# Reading a Greasy Patch with a Polar Rim

How does a small antibody domain hold a surface that is oily in the middle and polar at the edges? Oily side chains need close-fitting partners that shut out water, while the polar groups around them need hydrogen bonds or matching charge. A binder that serves only one of these demands neglects the other.

The target is the Activator of Hsp90 ATPase homologue 1/2-like C-terminal domain-containing protein from Lysinibacillus. The binder is a nanobody, a single antibody domain with three variable loops, CDR1 to CDR3, on a framework. Every structure and every binding outcome here is a computed estimate; none has been tested at the bench. Numbering simply runs along each chain as shown, not by an antibody scheme.

Target: MEYKENKSSISIDVSLEKVWHAITDAELLTKWYAPGSTWEIPRLEAGEQIIFTLMPNSHNQLTEKLPMTLTIENVSIHQQFSFYLDIPETLIAISLADDMGKTTVTFNTSGYEASLANLKALLEGNEIPFV

Starting nanobody: DVQLQESGGGLVQAGGSLRLSCAASGSISGIRIMGWWRQAPGKEREFVARITKNGGVLLADSVKGRFTISIDSAENTLALQMNRLKPEDTAVYYCFAFDSLFYWGQGTQVTVSS

Backbone model:
């Protein structure tokens, strides 16, 4: 709710289809969204659950992995993938738009600039900058 | 990166009060949500409260009217004021923060005796 007024966006020089795959595939998400923290998406459908597992690393003080349950809100192919966080009333929505052969990727909240830079680097064949 | 350190837990009799604190350090400017979860022995984690960067507060129904969440941005400290404590509030209380990543503290024990 509070995050809908501020957005994070990036333009990626690949097709909607390739970007859609990268934002909905668990192995690719693990590489760019929060590198090293894993995703399990048994079924890519509204109402289904995702397991996002935050891993211990040099950036947090976890002593063991922390699985979190996310709930898929929307799967509109090549348009939007959204899910609720394991924090009540907190929706993350990732929207795609074609822009003259490039894809604009938009999160409904600020704070995703590093993740988006990672996604762009991954899809354009460059080294991921924020691990 | 964000580091979180809880304090203020302890033993208190039912009807009493405690104030938990969570000091946040590191790259804290990106934090959009901070809050508290708790876990009683043998039970799943239970959401307690969160506060957003713009001051939006949400409390679990079980603690509404008894708990207050606040943040001191000058000290980068999240607080949970717990009043009229009940034995059911006995748990380890964890501070969390979110920007696009989740950060968790190591927890502080709250024990409410009857």
């Amino acid at each position: 709710m509070e995050y809908k007024e501020n957005k994070s966006s990036i333009s990626i020089d690949v097709s909607l289809e390739k970007v859609w795959h990268a934002i909905t595939d668990a192995e690719l998400l693990t590489k760019w969204y929060a590198p090293g923290s894993t995703w399990e998406i048994p079924r890519l459908e509204a109402g289904e659950q995702i397991i996002f597992t935050l891993m211990p690393n040099s950036h947090n003080q976890l002593t063991e992995k922390l699985p979190m349950t996310l709930t898929i809100e929307n799967v509109s192919i090549h348009q939007q993938f959204s899910f609720y966080l394991d924090i009540p009333e907190t929706l993350i929505a990732i929207s795609l738009a074609d822009d003259m052969g490039k894809t604009t990727v938009t999160f409904n909240t600020s704070g995703y600039e590093a993740s988006l830079a990672n996604l762009k680097a991954l899809l354009e064949g460059n080294e991921i900058p924020f691990v | 990166d964000v580091q979180l350190q809880e304090s203020g837990g302890g033993l208190v009799q039912a009807g009493g009060s405690l104030r938990l604190s969570c000091a946040a350090s590191g790259s804290i400017s990106g934090i959009r949500i901070m809050g508290w979860w708790r876990q009683a022995p043998g039970k799943e984690r239970e959401f307690v409260a969160r506060i957003t960067k713009n001051g939006g507060v949400l409390l679990a129904d079980s603690v509404k009217g008894r708990f207050t969440i606040s943040i001191d941005s000058a000290e980068n400290t999240l607080a949970l004021q717990m009043n009229r404590l009940k034995p059911e509030d006995t748990a380890v209380y964890y501070c969390f923060a979110f920007d696009s990543l989740f950060y968790w503290g190591q927890g502080t024990q709250v024990t409410v005796s009857s």

On the target, L85, I87, M68 and L66 are oily, D86 and E89 are acidic, and S110, G111 and Y112 lie along a more polar stretch. In the starting model, the binder's CDR3 residues F96, F98 and F102 all meet I87, while its S100 reaches G111 and Y112. From CDR1, I33 meets I87 and T90. Framework residues W37, R45, F47 and W104 add contacts of their own.

## R to K at position 32

R32 sits in the binder's CDR1 and hydrogen-bonds to the target's S110. The mutation keeps the positive charge but changes the group that carries it. When comparing with the parent sequence, does the K32 version have improved predicted binding to the target?

Yes, predicted binding improves, and K32 enters the parent sequence. K32 now packs against T109 and hydrogen-bonds to the backbone of S110. A slimmer charged group may simply suit this polar spot better.

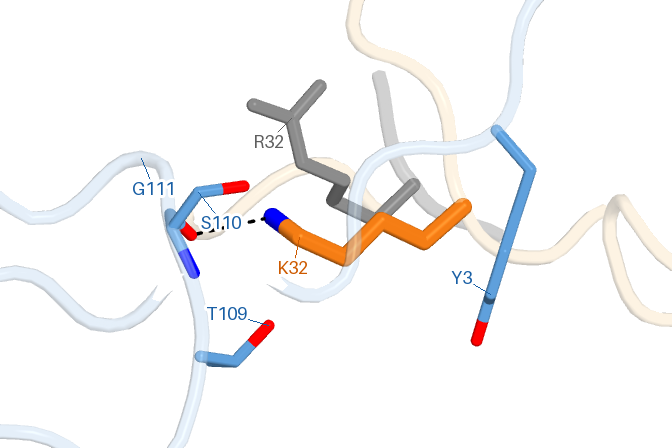
R to K at position 32, with the old side chain in gray, the new one in orange, and the target's Y3, T109, S110 and G111 in blue. The close-ups each come from a single predicted structure, whose polar contacts are dashed; the text follows the consensus of the predictions, so the two can differ.

## F to W at position 98 with F to Y at position 102

Both residues are in CDR3. F98 packs against the target's L85 and I87; F102 covers M68, L85 and I87. Is predicted binding to the target enhanced by the double mutant?

Yes, it is enhanced, and both mutations are carried forward. W98 keeps its two contacts and adds I92. Y102 touches L54, M68 and I87, and hydrogen-bonds to D86. A larger aromatic surface and a new polar contact are plausible reasons, but the pair is tested together, so neither mutation can claim the gain.

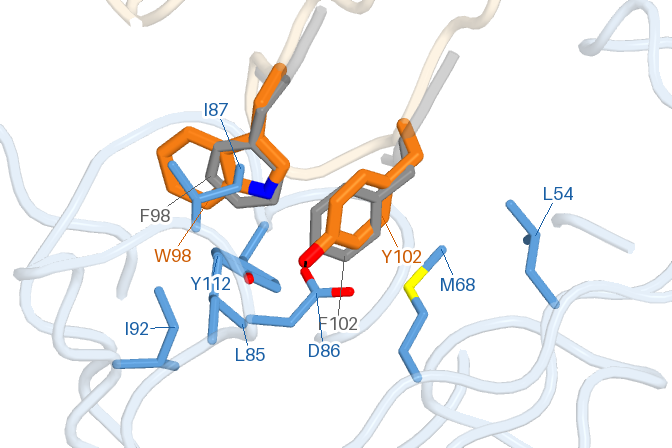
F to W at position 98 and F to Y at position 102, beside the target's L54, M68, L85, D86, I87, I92 and Y112.

## V to T at position 57

V57 lies in CDR2 and has no lasting contact with the target. The mutation swaps an oily side chain for a polar one of similar size. Tighter or looser predicted binding after V to T?

Neither, really: the mutant is predicted to match the parent sequence, which stays as it is. T57 makes no lasting contact either, so there is little at this position for the target to notice.

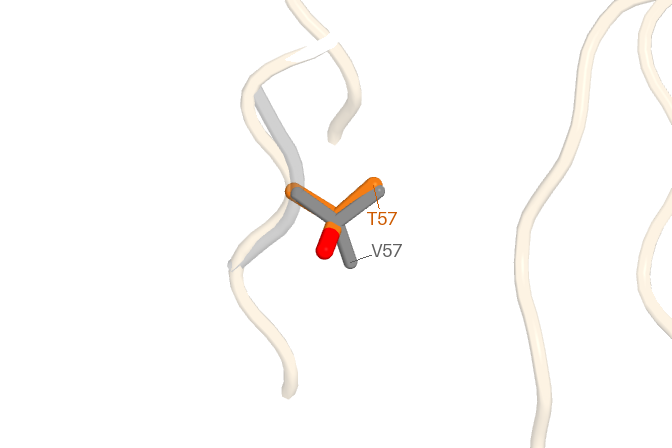
V to T at position 57, where no target residue is close enough to be drawn.

## S to G at position 100 with Y to F at position 102

In CDR3, S100 hydrogen-bonds to the backbone of the target's G111 and packs against G111 and Y112. Y102 touches L54, M68 and I87 and hydrogen-bonds to D86. Is this double mutant predicted to be a weaker or stronger partner for the target?

Weaker, the model suggests, so the parent sequence is kept. G100 retains only a hydrogen bond from its own backbone to Y112. F102 packs against M68, L85 and I87 but loses D86. Lost polar contacts may explain the decline, though the pair cannot say which loss matters more.

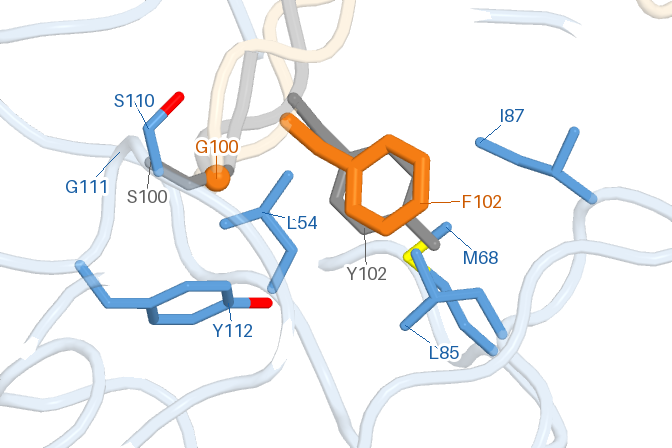
S to G at position 100 and Y to F at position 102, beside the target's L54, M68, L85, I87, S110, G111 and Y112.

## I to V at position 33

I33, in CDR1, packs against the target's I87 and T90. V is also oily and branched, but one carbon smaller. True or false: I to V would boost the binder's predicted affinity for the target?

False; predicted affinity goes down, and I33 remains. V33 has only a marginal contact with I87 and none with T90. The likely reason is size: the shorter side chain fills less of the space.

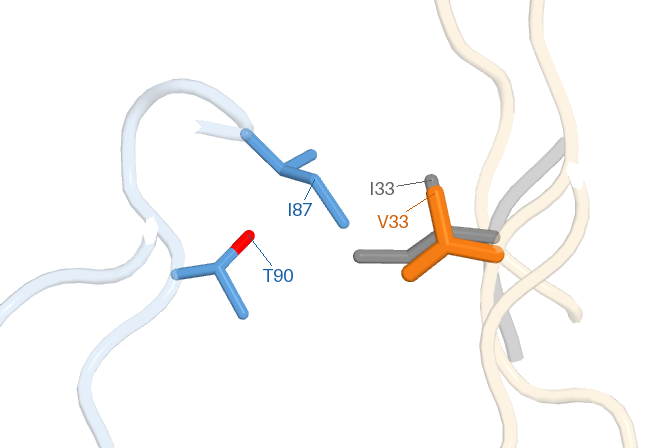
I to V at position 33, beside the target's I87 and T90.

## L to T at position 58 with Y to F at position 102

L58, in CDR2, packs against the target's P88 and E89. Y102 again offers its contacts with L54, M68 and I87 and its hydrogen bond to D86. What does this double mutant do to the predicted interaction with the target?

Nothing notable; the interaction is predicted to hold, and the parent sequence is unchanged. T58 still touches P88 and hydrogen-bonds to E89, while F102 packs against M68, L85 and I87. Elsewhere, the binder's Q106 gains a contact with Q61. The new contacts may offset the lost one to D86, but the pair leaves that open.

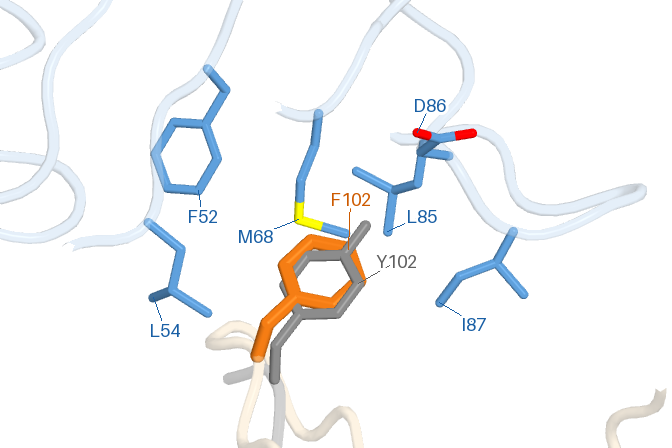
Y to F at position 102, beside the target's F52, L54, M68, L85, D86 and I87.

## K to R at position 32

In the parent sequence, K32 now hydrogen-bonds to both the side chain and the backbone of the target's S110 and packs against it. This mutation restores the starting residue in a changed CDR3 setting. Does the R32 version have improved predicted binding compared with the parent sequence?

No, predicted binding declines, so K32 stays. R32 keeps just one hydrogen bond to S110, and Y102 loses its contact with L54. Positive charge alone does not seem to be enough; the bulkier R probably fits less well.

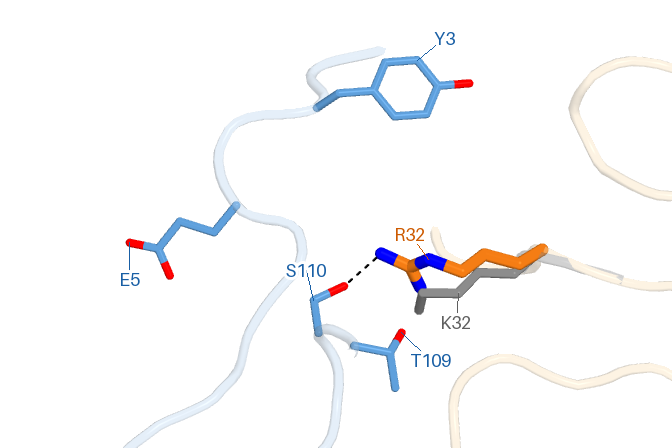
K to R at position 32, beside the target's Y3, E5, T109 and S110.

## Y to L at position 102

Y102 packs against the target's L54, M68 and I87 and hydrogen-bonds to D86. L is oily but has neither a ring nor a hydroxyl. Is predicted binding enhanced by the L102 mutant?

No, it is diminished, and Y102 is retained. L102 still touches M68 and I87, but L54 and D86 are lost. The smaller, wholly nonpolar side chain probably gives up both surface and polar contact.

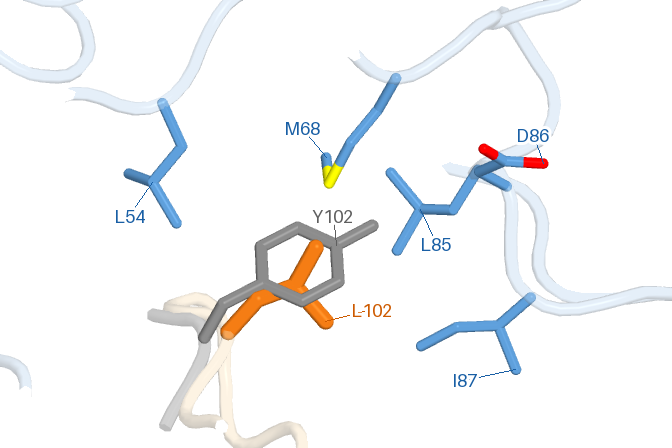
Y to L at position 102, beside the target's L54, M68, L85, D86 and I87.

## K to E at position 32

K32 holds the target's S110 through two hydrogen bonds and close packing. The mutation reverses its charge. Tighter or looser predicted binding after K to E?

Looser, and by a large margin in the prediction; K32 stays. E32 still hydrogen-bonds to S110 but loses the backbone bond and the packing. A negative charge appears poorly suited to this spot.

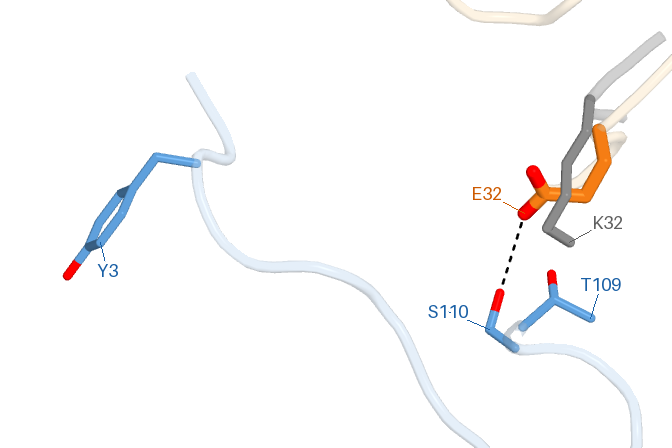
K to E at position 32, beside the target's Y3, T109 and S110.

## I to L at position 33 with S to N at position 100

I33 packs against the target's I87 and T90, and S100 packs against G111 and Y112 while hydrogen-bonding to the backbone of G111. Is the mutant carrying both changes predicted to be a weaker or stronger partner?

Much weaker, by the model's estimate, and the parent sequence stands. L33 keeps I87 but loses T90. N100 actually gains a hydrogen bond to the backbone of S110, while K32 gives up its bond to the side chain of S110 for one to T109 and no longer packs against S110. The disturbance around S110 may contribute, but the two mutations cannot be separated.

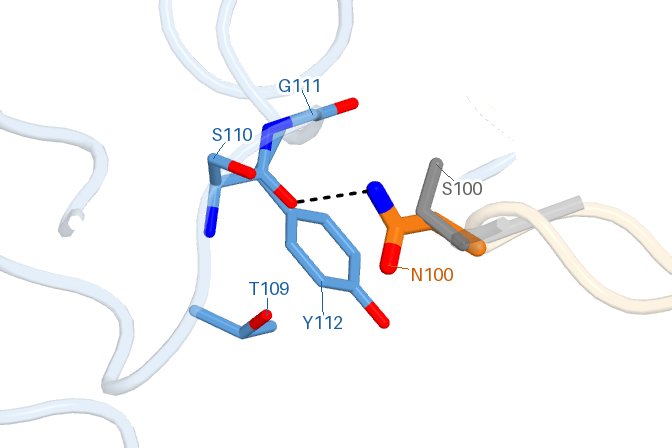
S to N at position 100, beside the target's T109, S110, G111 and Y112.

## L to I at position 58 with D to T at position 99

L58 packs against the target's P88 and E89. D99, in CDR3, makes only glancing contact with S110 and G111. True or false: this double mutant would boost the binder's predicted affinity?

True, predicted affinity goes up, and both mutations join the parent sequence. Yet I58 and T99 touch the same target residues as before. Nearby, R50 trades a salt bridge with E89 for a hydrogen bond to the backbone of P88. These contacts do not clearly explain the gain, nor show which mutation brings it.

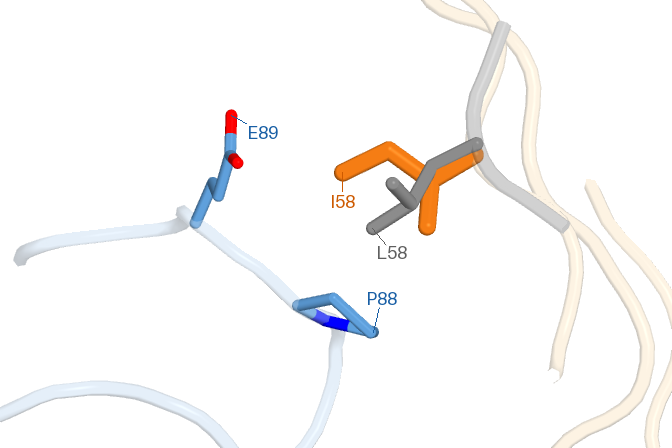
L to I at position 58, beside the target's P88 and E89.

## N to G at position 54

N54, in CDR2, has no lasting contact with the target. G removes its side chain altogether. What does this mutation do to the predicted interaction?

Nothing notable; the interaction is expected to hold, and N54 stays. G54 makes no lasting contact either. The backbone of the binder's L4 gains a hydrogen bond to Q61, without a visible benefit to the prediction.

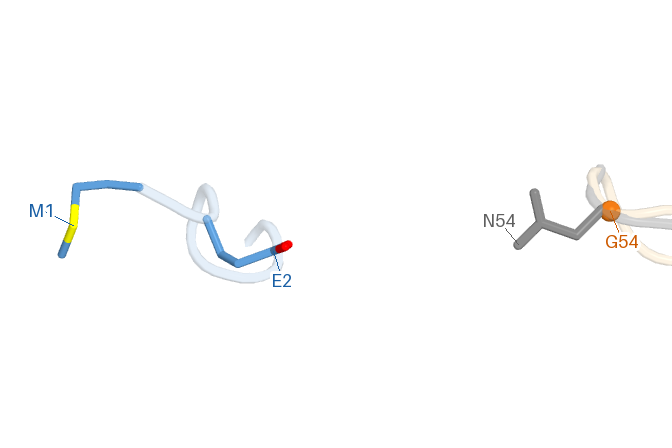
N to G at position 54, beside the target's M1 and E2.

## W to L at position 98

In the current parent sequence, W98 packs against five target residues: L85, I87, T90, I92 and Y112. L keeps the oily character but drops the broad aromatic surface. Does the L98 version improve predicted binding over the parent sequence?

No, predicted binding declines, and W98 is kept. L98 touches only L85 and I87. New contacts from Y102 to L85 and from the L4 backbone to Q61 do not make up the difference. Lost side-chain surface is the likely reason.

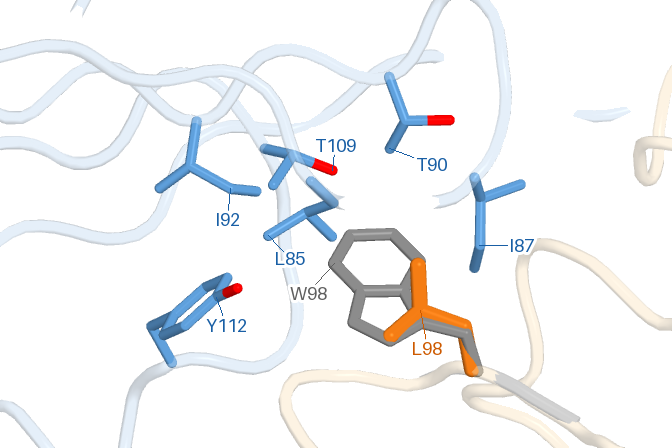
W to L at position 98, beside the target's L85, I87, T90, I92, T109 and Y112.

## I to R at position 33 with F to Y at position 96

I33 packs against the target's I87 and T90; F96, in CDR3, also packs against I87. One mutation introduces a charge, the other a hydroxyl. Is predicted binding enhanced by this double mutant?

No, it is severely diminished, and the parent sequence remains. The model finds no placement reliable enough to read contacts from. Putting a charged side chain beside the oily I87 is a plausible cause, but the part played by Y96 is unknown.

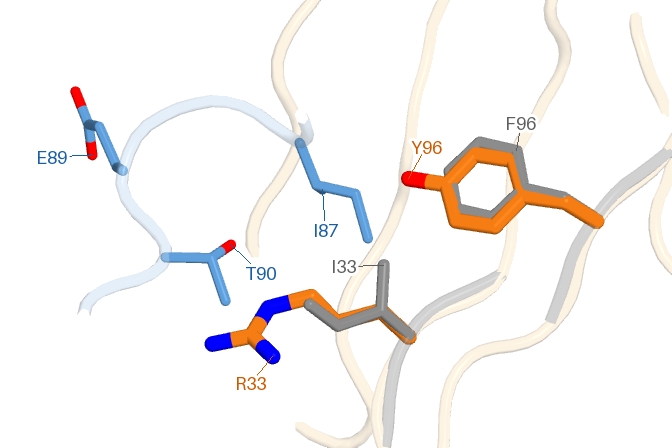
I to R at position 33 and F to Y at position 96, with the mutant laid onto the earlier design's pose beside the target's I87, E89 and T90.

## T to L at position 99 with S to R at position 100

T99 just grazes the target's S110 and G111. S100 packs against G111 and Y112 and hydrogen-bonds to the backbone of G111. Tighter or looser predicted binding after both mutations?

Looser, the model suggests, so neither is adopted. R100 hydrogen-bonds to the backbone of Y33 and to S115, packs against Y112, and also bonds to Y112 through its own backbone. L99 grazes only S110, while the binder's L101 and Y102 gain contacts with A34 and D86. More contacts do not mean a better prediction here; the large R may disturb a spot that a small residue fits, though L99 could share the blame.

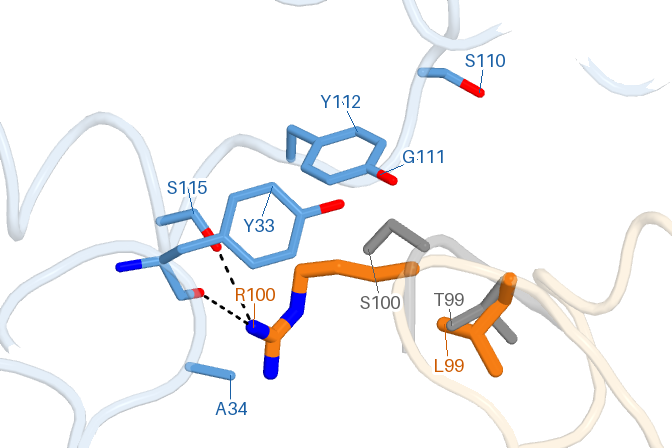
T to L at position 99 and S to R at position 100, beside the target's Y33, A34, S110, G111, Y112 and S115.

## I to A at position 58

I58 packs against the target's P88 and E89. A trims it to a single methyl group. Is the A58 mutant predicted to be a weaker or stronger partner for the target?

Apparently neither: predicted binding is level, and I58 stays. A58 touches only P88, but R50 regains its salt bridge with E89, which may compensate for the lost surface.

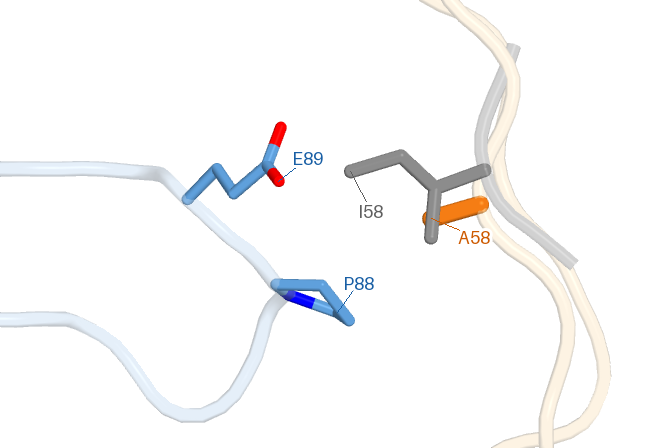
I to A at position 58, beside the target's P88 and E89.

## K to F at position 32 with N to Q at position 54

K32 makes two hydrogen bonds to the target's S110 and packs against it; N54 has no lasting contact. True or false: this double mutant would boost the binder's predicted affinity?

False; predicted affinity falls sharply, and the parent sequence is kept. F32 packs against T109 and loses S110 entirely, while Q54 only brushes N6. W98 loses T90 and Y102 loses its hydrogen bond to D86. New bonds from R45 to D86 and the backbone of P67, and from the L4 backbone to Q61, do not rescue the prediction. Losing the charged, hydrogen-bonding K is a likely cause, though the mutations come as a pair.

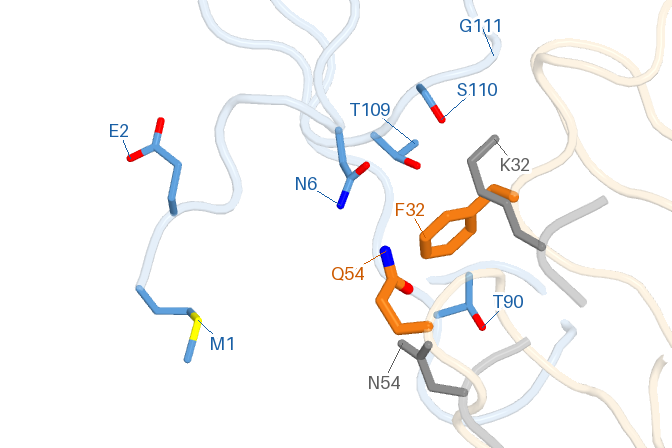
K to F at position 32 and N to Q at position 54, beside the target's M1, E2, N6, T90, T109, S110 and G111.

## G to S at position 56

G56, in CDR2, has no lasting contact with the target. S adds a small polar side chain. What does this mutation do to the predicted interaction?

Nothing notable; the interaction is predicted to hold, and G56 stays. S56 finds no lasting contact, in keeping with a position that the target hardly senses.

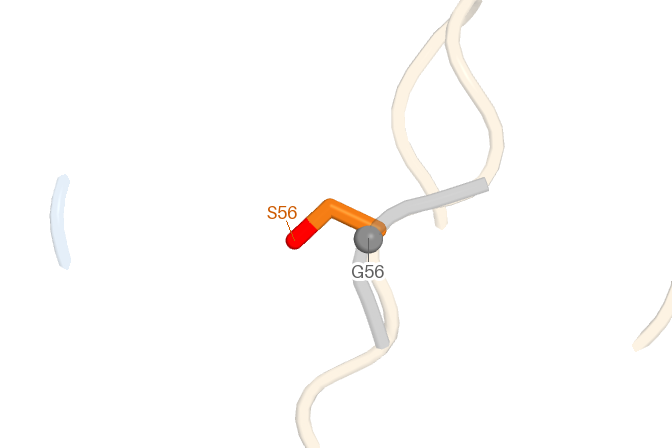
G to S at position 56, where no target residue is close enough to be drawn.

## The best design and what the target wants

The best design is therefore the parent sequence that carries K32, I58, W98, T99 and Y102. It is predicted to bind far better than the starting nanobody, and its modeled interface is a confident one.

Best nanobody: DVQLQESGGGLVQAGGSLRLSCAASGSISGIKIMGWWRQAPGKEREFVARITKNGGVILADSVKGRFTISIDSAENTLALQMNRLKPEDTAVYYCFAWTSLYYWGQGTQVTVSS

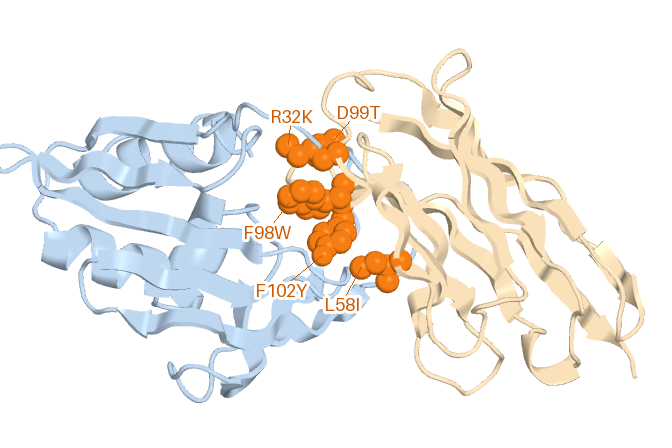
The whole complex, with the target in pale blue, the binder in pale orange, and side chains that differ from the start as orange spheres.

What do the predictions favor at this site? For the oily center around L85 and I87, they favor a broad aromatic at position 98, where W outperforms L. Position 102 also seems to want an aromatic: L does worse than Y. Whether Y's hydroxyl is essential stays unsettled, because F appears only in pairs, once with a decline and once without.

Position 33 favors I, which reaches both I87 and T90. V alone does worse, and the pairs containing L or R do much worse, so trimming, reshaping or charging this side chain looks risky.

At the polar rim, position 32 favors K beside S110. R does worse, E much worse, and F much worse in a pair. Position 100 appears to suit a small S that bonds to the backbone of G111; G, N and R all accompany declines, but never alone.

Position 58 looks forgiving, since A matches I. The gain that arrives with I58 and T99 cannot be assigned to either. Positions 54, 56 and 57 offer little leverage: their single mutations leave the prediction level. The framework contacts from D1, W37, R45, F47 and W104 are part of the interface too, but no mutation tests them.

The broad lesson is to match character and size together: wide aromatics and a well-fitted I over the oily center, K and a small polar residue at the rim. What the predictions advise against is a negative charge at position 32, undersized side chains at positions 33 and 98, and the assumption that more contacts must mean a better predicted binder.